# Mutating a minibinder against an Actinomycetes tail terminator

The target is the tail terminator from Actinomycetes, possibly a single domain of it.

Target sequence: MNLNSVMDEIGARLDTITGLKVWPYPADSITPPAAIVAYPDTLTFDETYGRGMDRLTLPVVLVVGRQSDRASRDHLAAYANGFGARSIKQTVEAGTYTAMDTVRVMSAEFDVIRISNVDYVAATFDLDITGQGSS

Starting binder sequence: GPDDRPVRITQFPGKDGLPNVQVEEPRSSRQAERLIRRLERAIEEADRRPDTEANRYLKFNLEVKLAKARREARRLRREERRRQ

Modelled complex:
Amino acid sequence: MNLNSVMDEIGARLDTITGLKVWPYPADSITPPAAIVAYPDTLTFDETYGRGMDRLTLPVVLVVGRQSDRASRDHLAAYANGFGARSIKQTVEAGTYTAMDTVRVMSAEFDVIRISNVDYVAATFDLDITGQGSS
Amino acid sequence: GPDDRPVRITQFPGKDGLPNVQVEEPRSSRQAERLIRRLERAIEEADRRPDTEANRYLKFNLEVKLAKARREARRLRREERRRQ
Repeated sequence: MNLNSVMDEIGARLDTITGLKVWPYPADSITPPAAIVAYPDTLTFDETYGRGMDRLTLPVVLVVGRQSDRASRDHLAAYANGFGARSIKQTVEAGTYTAMDTVRVMSAEFDVIRISNVDYVAATFDLDITGQGSS
Repeated sequence: GPDDRPVRITQFPGKDGLPNVQVEEPRSSRQAERLIRRLERAIEEADRRPDTEANRYLKFNLEVKLAKARREARRLRREERRRQ
């Protein structure tokens, strides 16, 4: 499973959500709402019963707006819902991919992320991805 | 023991050669709180660098890891209190 290709395909899929900027390639500074395909936390080679299967957990970080902006939570809800035009889960899971066999959005964890001394409302989505193994 | 040692922080050129950060998962609230302080210092150092796309990307990855470390510290403190 090619990690750069996985990250590219997930990023391209997220980029289909209207109004959402996807990093790492903006020409300017981050302007919410923005999604960042972060480097994976784990890569598991040759999952137990399918020695030819790789598995990874890929974090997607969504930053929706300043904490001081009362509308930020409403923006977050649209992306965190399991369905809808802005749903991260629905968009990712409905995609067609060549770099991976399966993808599922397992969870969303909500937090505040400080960027340049400004607090932003954020969520981290953990994607469970499987693909062709390297054994 | 192994839960007392500092966790590893690795900076490397990731996707498209852009700087990225991997952080070993803390196993205790002490490790997590030490990690928080190290990430805060790394962000301060990164803030002093030129304002380039690569440095903005590095700073953002550090902030993401810091937010995660803060969540882990809270979780680990709760677990440790329940065991006492």

All structures and binding outcomes here are computational estimates, and none has been measured.

## Variant 1: R56N and K65R

The starting design is the first template, the best design so far against which a variant is compared. In its second helix, R56 grazes target W23, A27 and D28, while K65 forms a salt bridge with target D41.

Predicted affinity is essentially unchanged, and the template stays. R65 keeps the salt bridge, as another positive side chain reasonably would, and N56 only brushes target P26 and D28. The binder shifts, gaining contacts with target Y25 and P26 but losing packing on D8 and P24. These changes may roughly cancel.

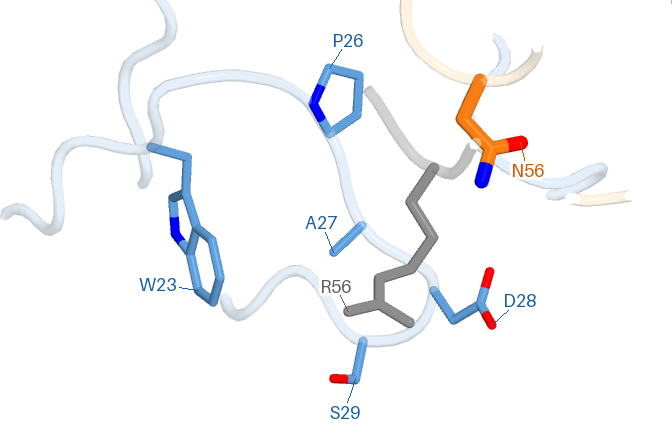
R56N beside target W23, P26, A27 and D28, with the old side chain gray, the new one orange and target residues blue. The close-ups each come from a single predicted structure, whose polar contacts are dashed; the text follows the consensus of the predictions, so the two can differ.

## Variant 2: E53R and K68P

Both mutations lie in the binder's second helix. E53 lightly touches target P24 and Y25, and K68 forms a salt bridge with target D41.

Computed binding goes down, and the variant cannot be placed reliably on the target. Proline is a plausible cause, since it removes the positive charge and lacks the backbone NH that a helix needs. The charge reversal at position 53 could also contribute.

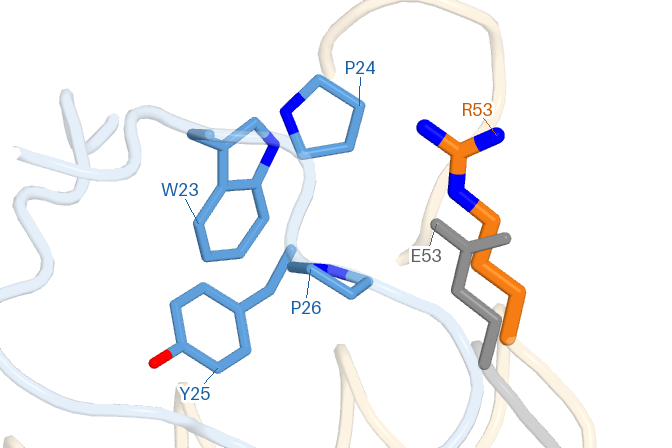
E53R near target W23, P24, Y25 and P26.

## Variant 3: F60L and R71M

Binder F60 rests on a hydrophobic patch made of target I30, I36 and I115. Farther along the same helix, R71 forms salt bridges with target E109 and D111.

This variant ranks worse, with no dependable model of the complex. Leucine may cover the patch less fully than an aromatic ring, and methionine cannot pair with acidic residues. Either loss could account for the result.

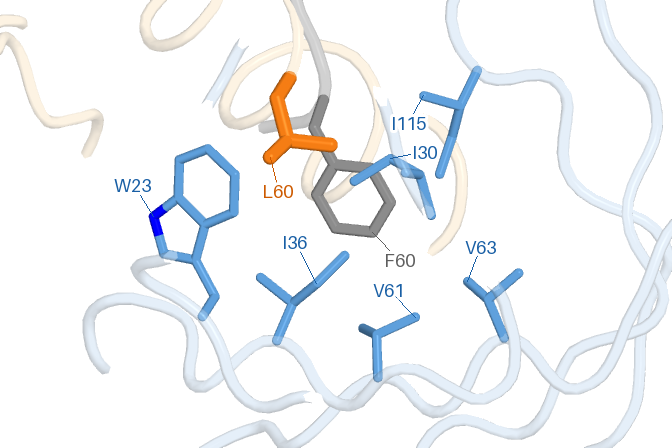
F60L against target I30, I36, V61 and I115.

## Variant 4: K68H and R71K

These mutations alter neighboring turns of the second helix, where binder K68 pairs with target D41 and binder R71 with target E109 and D111.

Predicted affinity decreases sharply, and the binding geometry becomes uncertain. Histidine is shorter than lysine and mostly neutral. Lysine preserves the charge at position 71 but lacks arginine's broad guanidinium group, which can engage several oxygens at once. Weakening both acidic contacts together may explain the size of the drop.

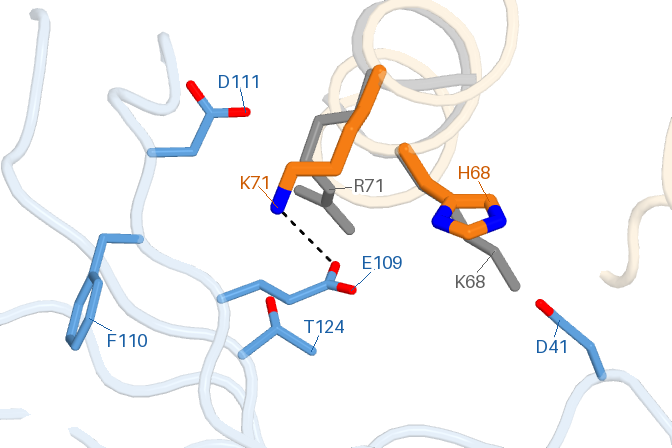
R71K and K68H with target D41, E109 and D111.

## Variant 5: N20D and R71N

N20, on the binder's second strand, packs against target Y39. R71 is again the residue that bridges target E109 and D111.

The predicted effect is negative, and no trustworthy pose emerges. Asparagine is short and uncharged, so it cannot replace those salt bridges. Both mutations also make the binder more negative, which probably suits this acid-rich surface poorly.

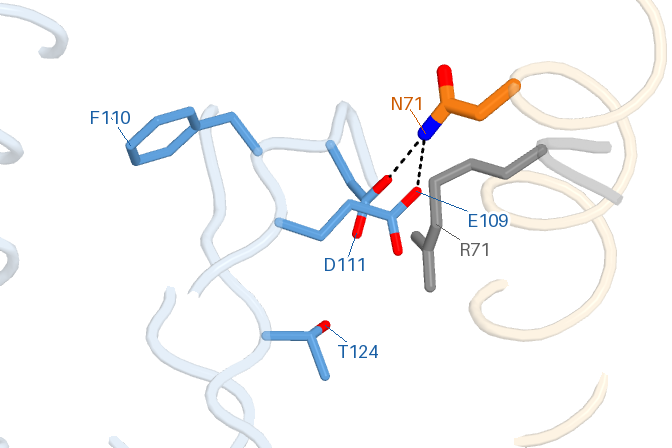
R71N facing target E109, F110, D111 and T124.

## Variant 6: Q11F and D16G

Q11, on the binder's first strand, has no consistent contact with the target. D16 sits in a binder loop, close to the like charge of target D8.

The pair ranks worse and leaves the binder's position unresolved. The contacts do not explain this, since removing a repulsion should help. Glycine might loosen the loop, or phenylalanine might disturb the strand's surroundings.

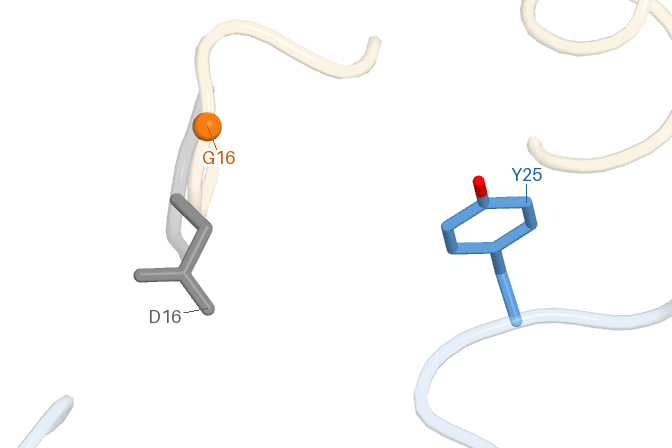
D16G near target Y25.

## Variant 7: F12T and R71K

F12, on the binder's first strand, packs on target Y39, while binder R71 pairs with target E109 and D111.

Computed binding falls, again without a reliable complex. Threonine offers much less surface to the tyrosine than a phenyl ring does. Every R71 replacement so far has accompanied a decline, which suggests that arginine matters, although each came with a second mutation.

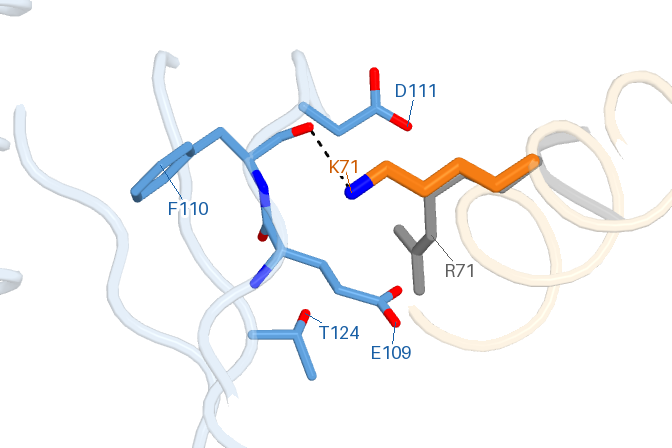
R71K beside target E109, F110, D111 and T124.

## Variant 8: P2E and D3A

P2 and D3 lie in the loop at the binder's N terminus, and neither makes a steady contact with the target.

The variant ranks about level with the template and is not adopted. The new residues also stay off the target, which probably explains the tolerance. Elsewhere, contacts with target N4 and Y25 appear while packing on D8 and P24 disappears.

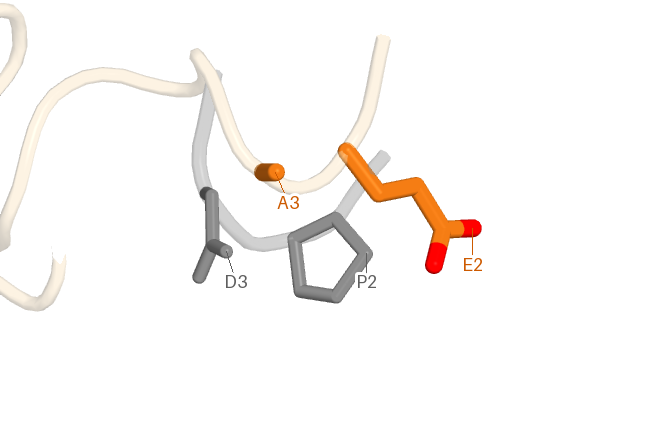
P2E and D3A, with no target residue close enough to be drawn.

## Variant 9: K15H and A67V

From a binder loop, K15 packs on target M7 and D8 and forms a salt bridge with D8. A67, in the binder's second helix, just reaches target D111, V112 and I113.

Predicted affinity decreases, and the pose is uncertain. Histidine probably cannot reproduce lysine's reach and charge. Valine's branching near the backbone also suits a helix less well than alanine does, so both mutations remain suspects.

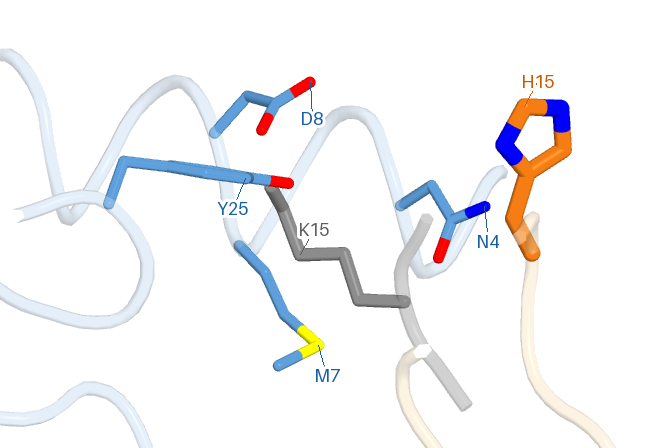
K15H, with the variant laid onto the earlier design's pose, near target N4, M7, D8 and Y25.

## Variant 10: D16S and E63L

Binder D16 lies near the negative charge of target D8. E63, in the binder's second helix, packs against target R114.

The predicted effect is strongly negative, and no convincing arrangement is found. Leucine removes a negative charge next to an arginine, which may be costly even without a modelled salt bridge. Both D16 replacements have also appeared in poorer variants, so the aspartate may have a role that its proximity to D8 conceals.

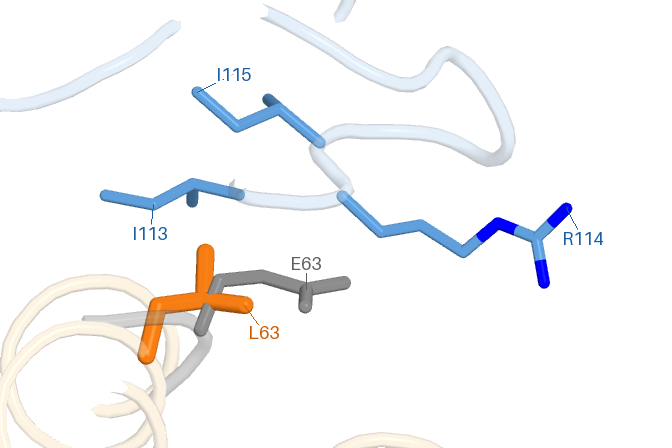
E63L alongside target I113, R114 and I115.

## Variant 11: N20G and Y57F

N20, on the binder's second strand, packs on target Y39. Y57, in its second helix, packs on target P24.

Predicted affinity increases greatly, and this variant becomes the template. F57 now lies against target Y25 and Y39, while G20 hardly touches Y39. Binder K15 gains packing on target N4 and Y39 and a backbone hydrogen bond to Y39, although K15 packing on D8 and binder L18 packing on P24 are lost.

Removing the asparagine side chain and the tyrosine hydroxyl may let the binder settle more closely around target Y39. Neither mutation is tested alone, so the credit belongs to the pair.

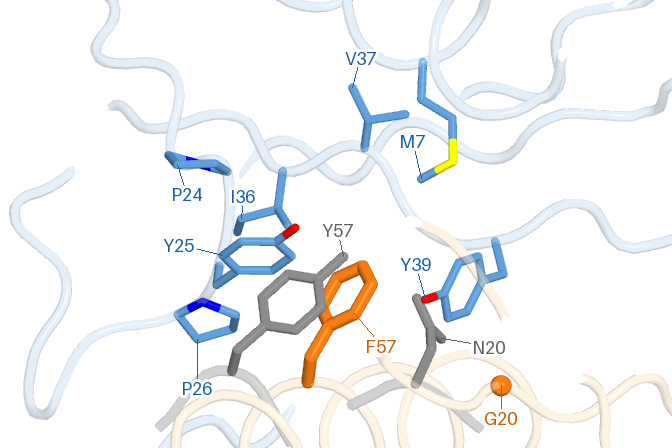
Y57F and N20G around target P24, Y25, P26 and Y39.

## Variant 12: D51N and L62M

D51, in a binder loop, sits close to the like charge of target D28. L62, in the binder's second helix, has no stable target contact.

Computed binding goes up, and both mutations join the template. N51 forms a hydrogen bond with target D28, while M62 stays out of the interface. The likeliest explanation is that asparagine keeps aspartate's shape while replacing a repelling charge with a hydrogen bond donor. An indirect contribution from M62 cannot be excluded.

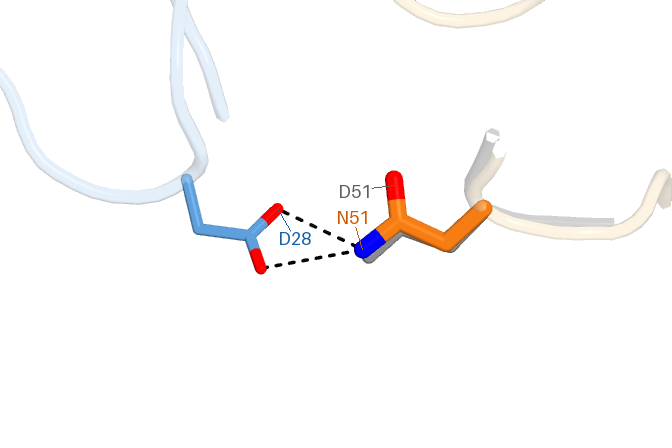
D51N next to target D28.

## Variant 13: Q22L and N61M

In the current template, Q22 on the second strand packs on target T42. N61, in the second helix, packs on target Y39 and hydrogen bonds to its backbone.

This variant ranks far worse. L22 only skims target P40, D41 and T42, and M61 packs on target A38 without the hydrogen bond. Binder R71 gains a salt bridge with target E109, but binder D16 and L18 lose their contacts with target Y25, and binder F60 leaves target A38. These hydrophobic replacements appear to fit less well than the amides and to unsettle neighboring contacts.

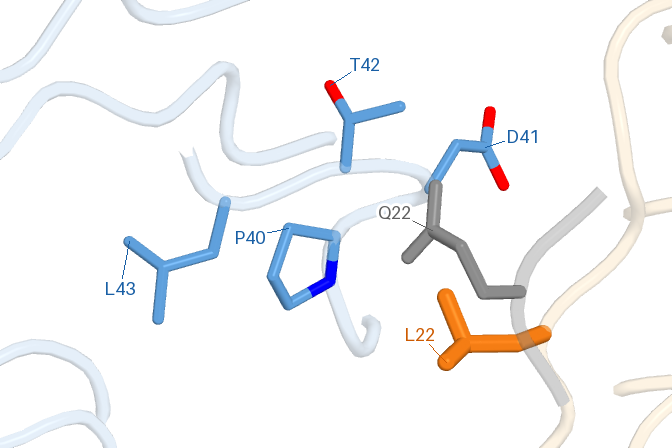
Q22L near target P40, D41, T42 and L43.

## Variant 14: G14Y and Q22I

G14, in a binder loop, makes glancing contact with target N4 and Y39. Binder Q22 rests on target T42.

Computed binding drops steeply, and the complex cannot be modelled with confidence. Tyrosine may crowd the space near target Y39 or forbid a loop shape that glycine allows. Isoleucine may also be too short to reproduce glutamine's packing.

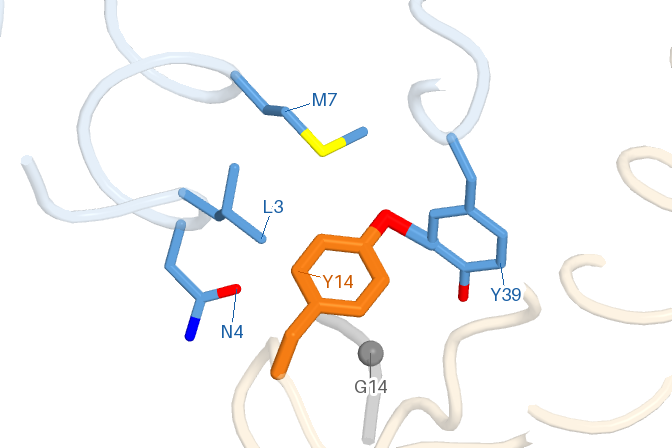
G14Y among target L3, N4, M7 and Y39.

## Variant 15: Q22I and N61D

The mutated binder residues are Q22, which packs on target T42, and N61, which contacts target Y39 through packing and a backbone hydrogen bond.

Predicted affinity decreases markedly. D61 keeps both interactions with Y39, whereas I22 leaves T42 and only grazes target D41. The hydrogen bond from binder D16 to target Y25 and the packing of binder F60 on target A38 disappear.

Keeping the Y39 hydrogen bond is therefore not sufficient. The cost may come from lost packing at position 22, from placing a charge within the interface at position 61, or from both.

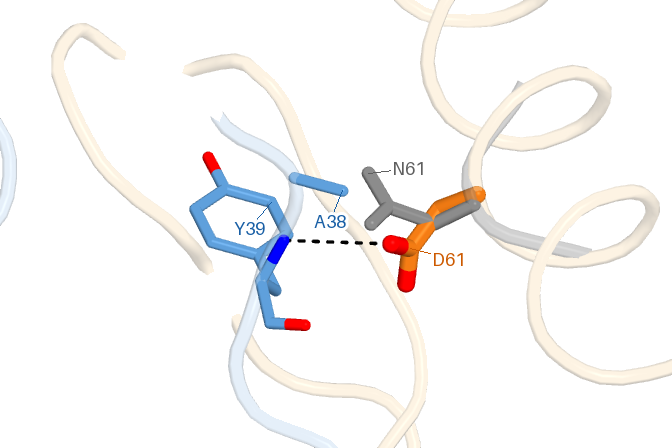
N61D beside target A38 and Y39.

## Variant 16: K15N and N61M

Binder K15 now packs on target N4, M7 and Y39, forms a salt bridge with D8, and hydrogen bonds to Y39 through its backbone. Binder N61 packs on Y39 and hydrogen bonds to that residue's backbone.

The variant ranks much worse and has no reliable pose. Asparagine lacks lysine's charge and long aliphatic stem, and methionine cannot replace the amide's hydrogen bonding. The pair probably weakens two of the binder's holds around target Y39 at once.

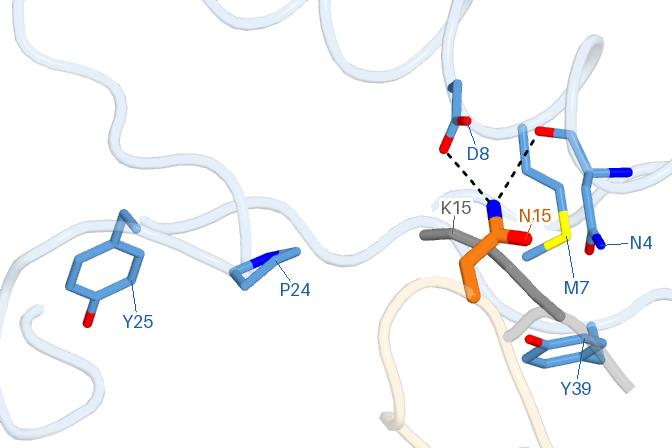
K15N near target N4, M7, D8 and Y39.

## Variant 17: P13I and A67H

P13, in a binder loop, makes no lasting target contact. A67, in the binder's second helix, lightly touches target D111 and I113.

Computed binding hardly moves, so the template is retained. I13 stays off the target. H67 packs on target D111 and I113 and hydrogen bonds to D111 and the backbone of V112. Meanwhile, binder R56 gains packing on target A27 but loses its salt bridge with D28, which may offset the additions. Position 67 can evidently accommodate a larger residue, but extra contacts do not guarantee a better prediction.

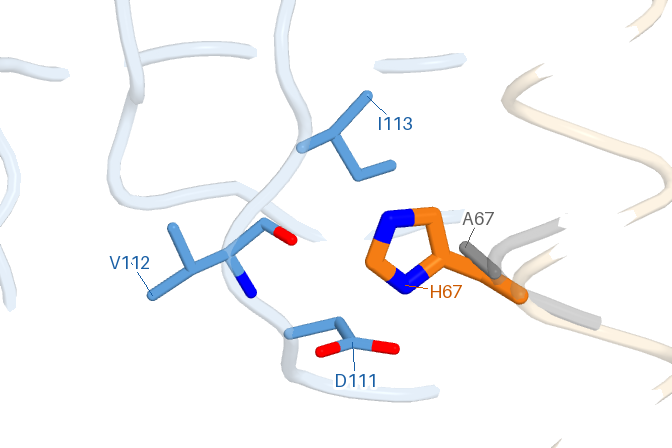
A67H against target D111, V112 and I113.

## The best design

The best design is variant 12, which carries N20G, D51N, Y57F and L62M. It ranks far better than the starting binder, and its interface is predicted with confidence.

Final binder sequence: GPDDRPVRITQFPGKDGLPGVQVEEPRSSRQAERLIRRLERAIEEADRRPNTEANRFLKFNMEVKLAKARREARRLRREERRRQ

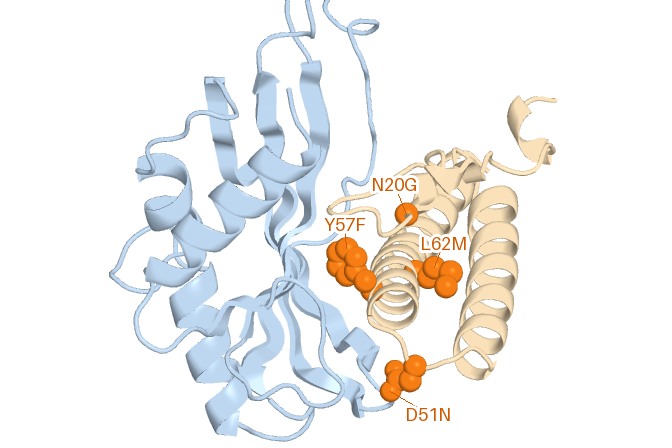
The whole final complex, with the target pale blue, the binder pale orange and side chains that differ from the start shown as orange spheres.

## What this target wants from a binder

The predictions favor close packing around target Y39. Binder F12 and F57 supply aromatic rings, K15 and L18 make backbone hydrogen bonds to it, and the neutral amide of N61 bonds to its backbone. Glycine at binder position 20 together with phenylalanine at 57 gives the largest predicted gain.

Nearby, the models favor hydrophobic side chains. Binder F60 covers target P26, I36, A38, V61 and I115, and binder V64 packs on target A38, P59 and V61. Polar residues also have a place, with binder Q22 resting on target T42 and binder D16 hydrogen bonding to target Y25.

The target's acidic residues favor long, positive partners: binder K15 for D8, R56 for D28, K68 for D41, and R71 for D111 and E109. R56 appears more replaceable, at least in the starting design. Beside target D28, the predictions prefer a neutral hydrogen bond donor at binder position 51 to an aspartate.

The predictions discourage shortening or neutralizing binder K15, K68 and R71, shrinking F12 or F60, and replacing Q22, N61 or E63 with hydrophobic residues. They also argue against removing D16, adding bulk at G14, putting a negative charge at position 61, or placing proline within the binding helix. Because every variant changes two residues, these are inferences about individual positions, best supported where several variants agree.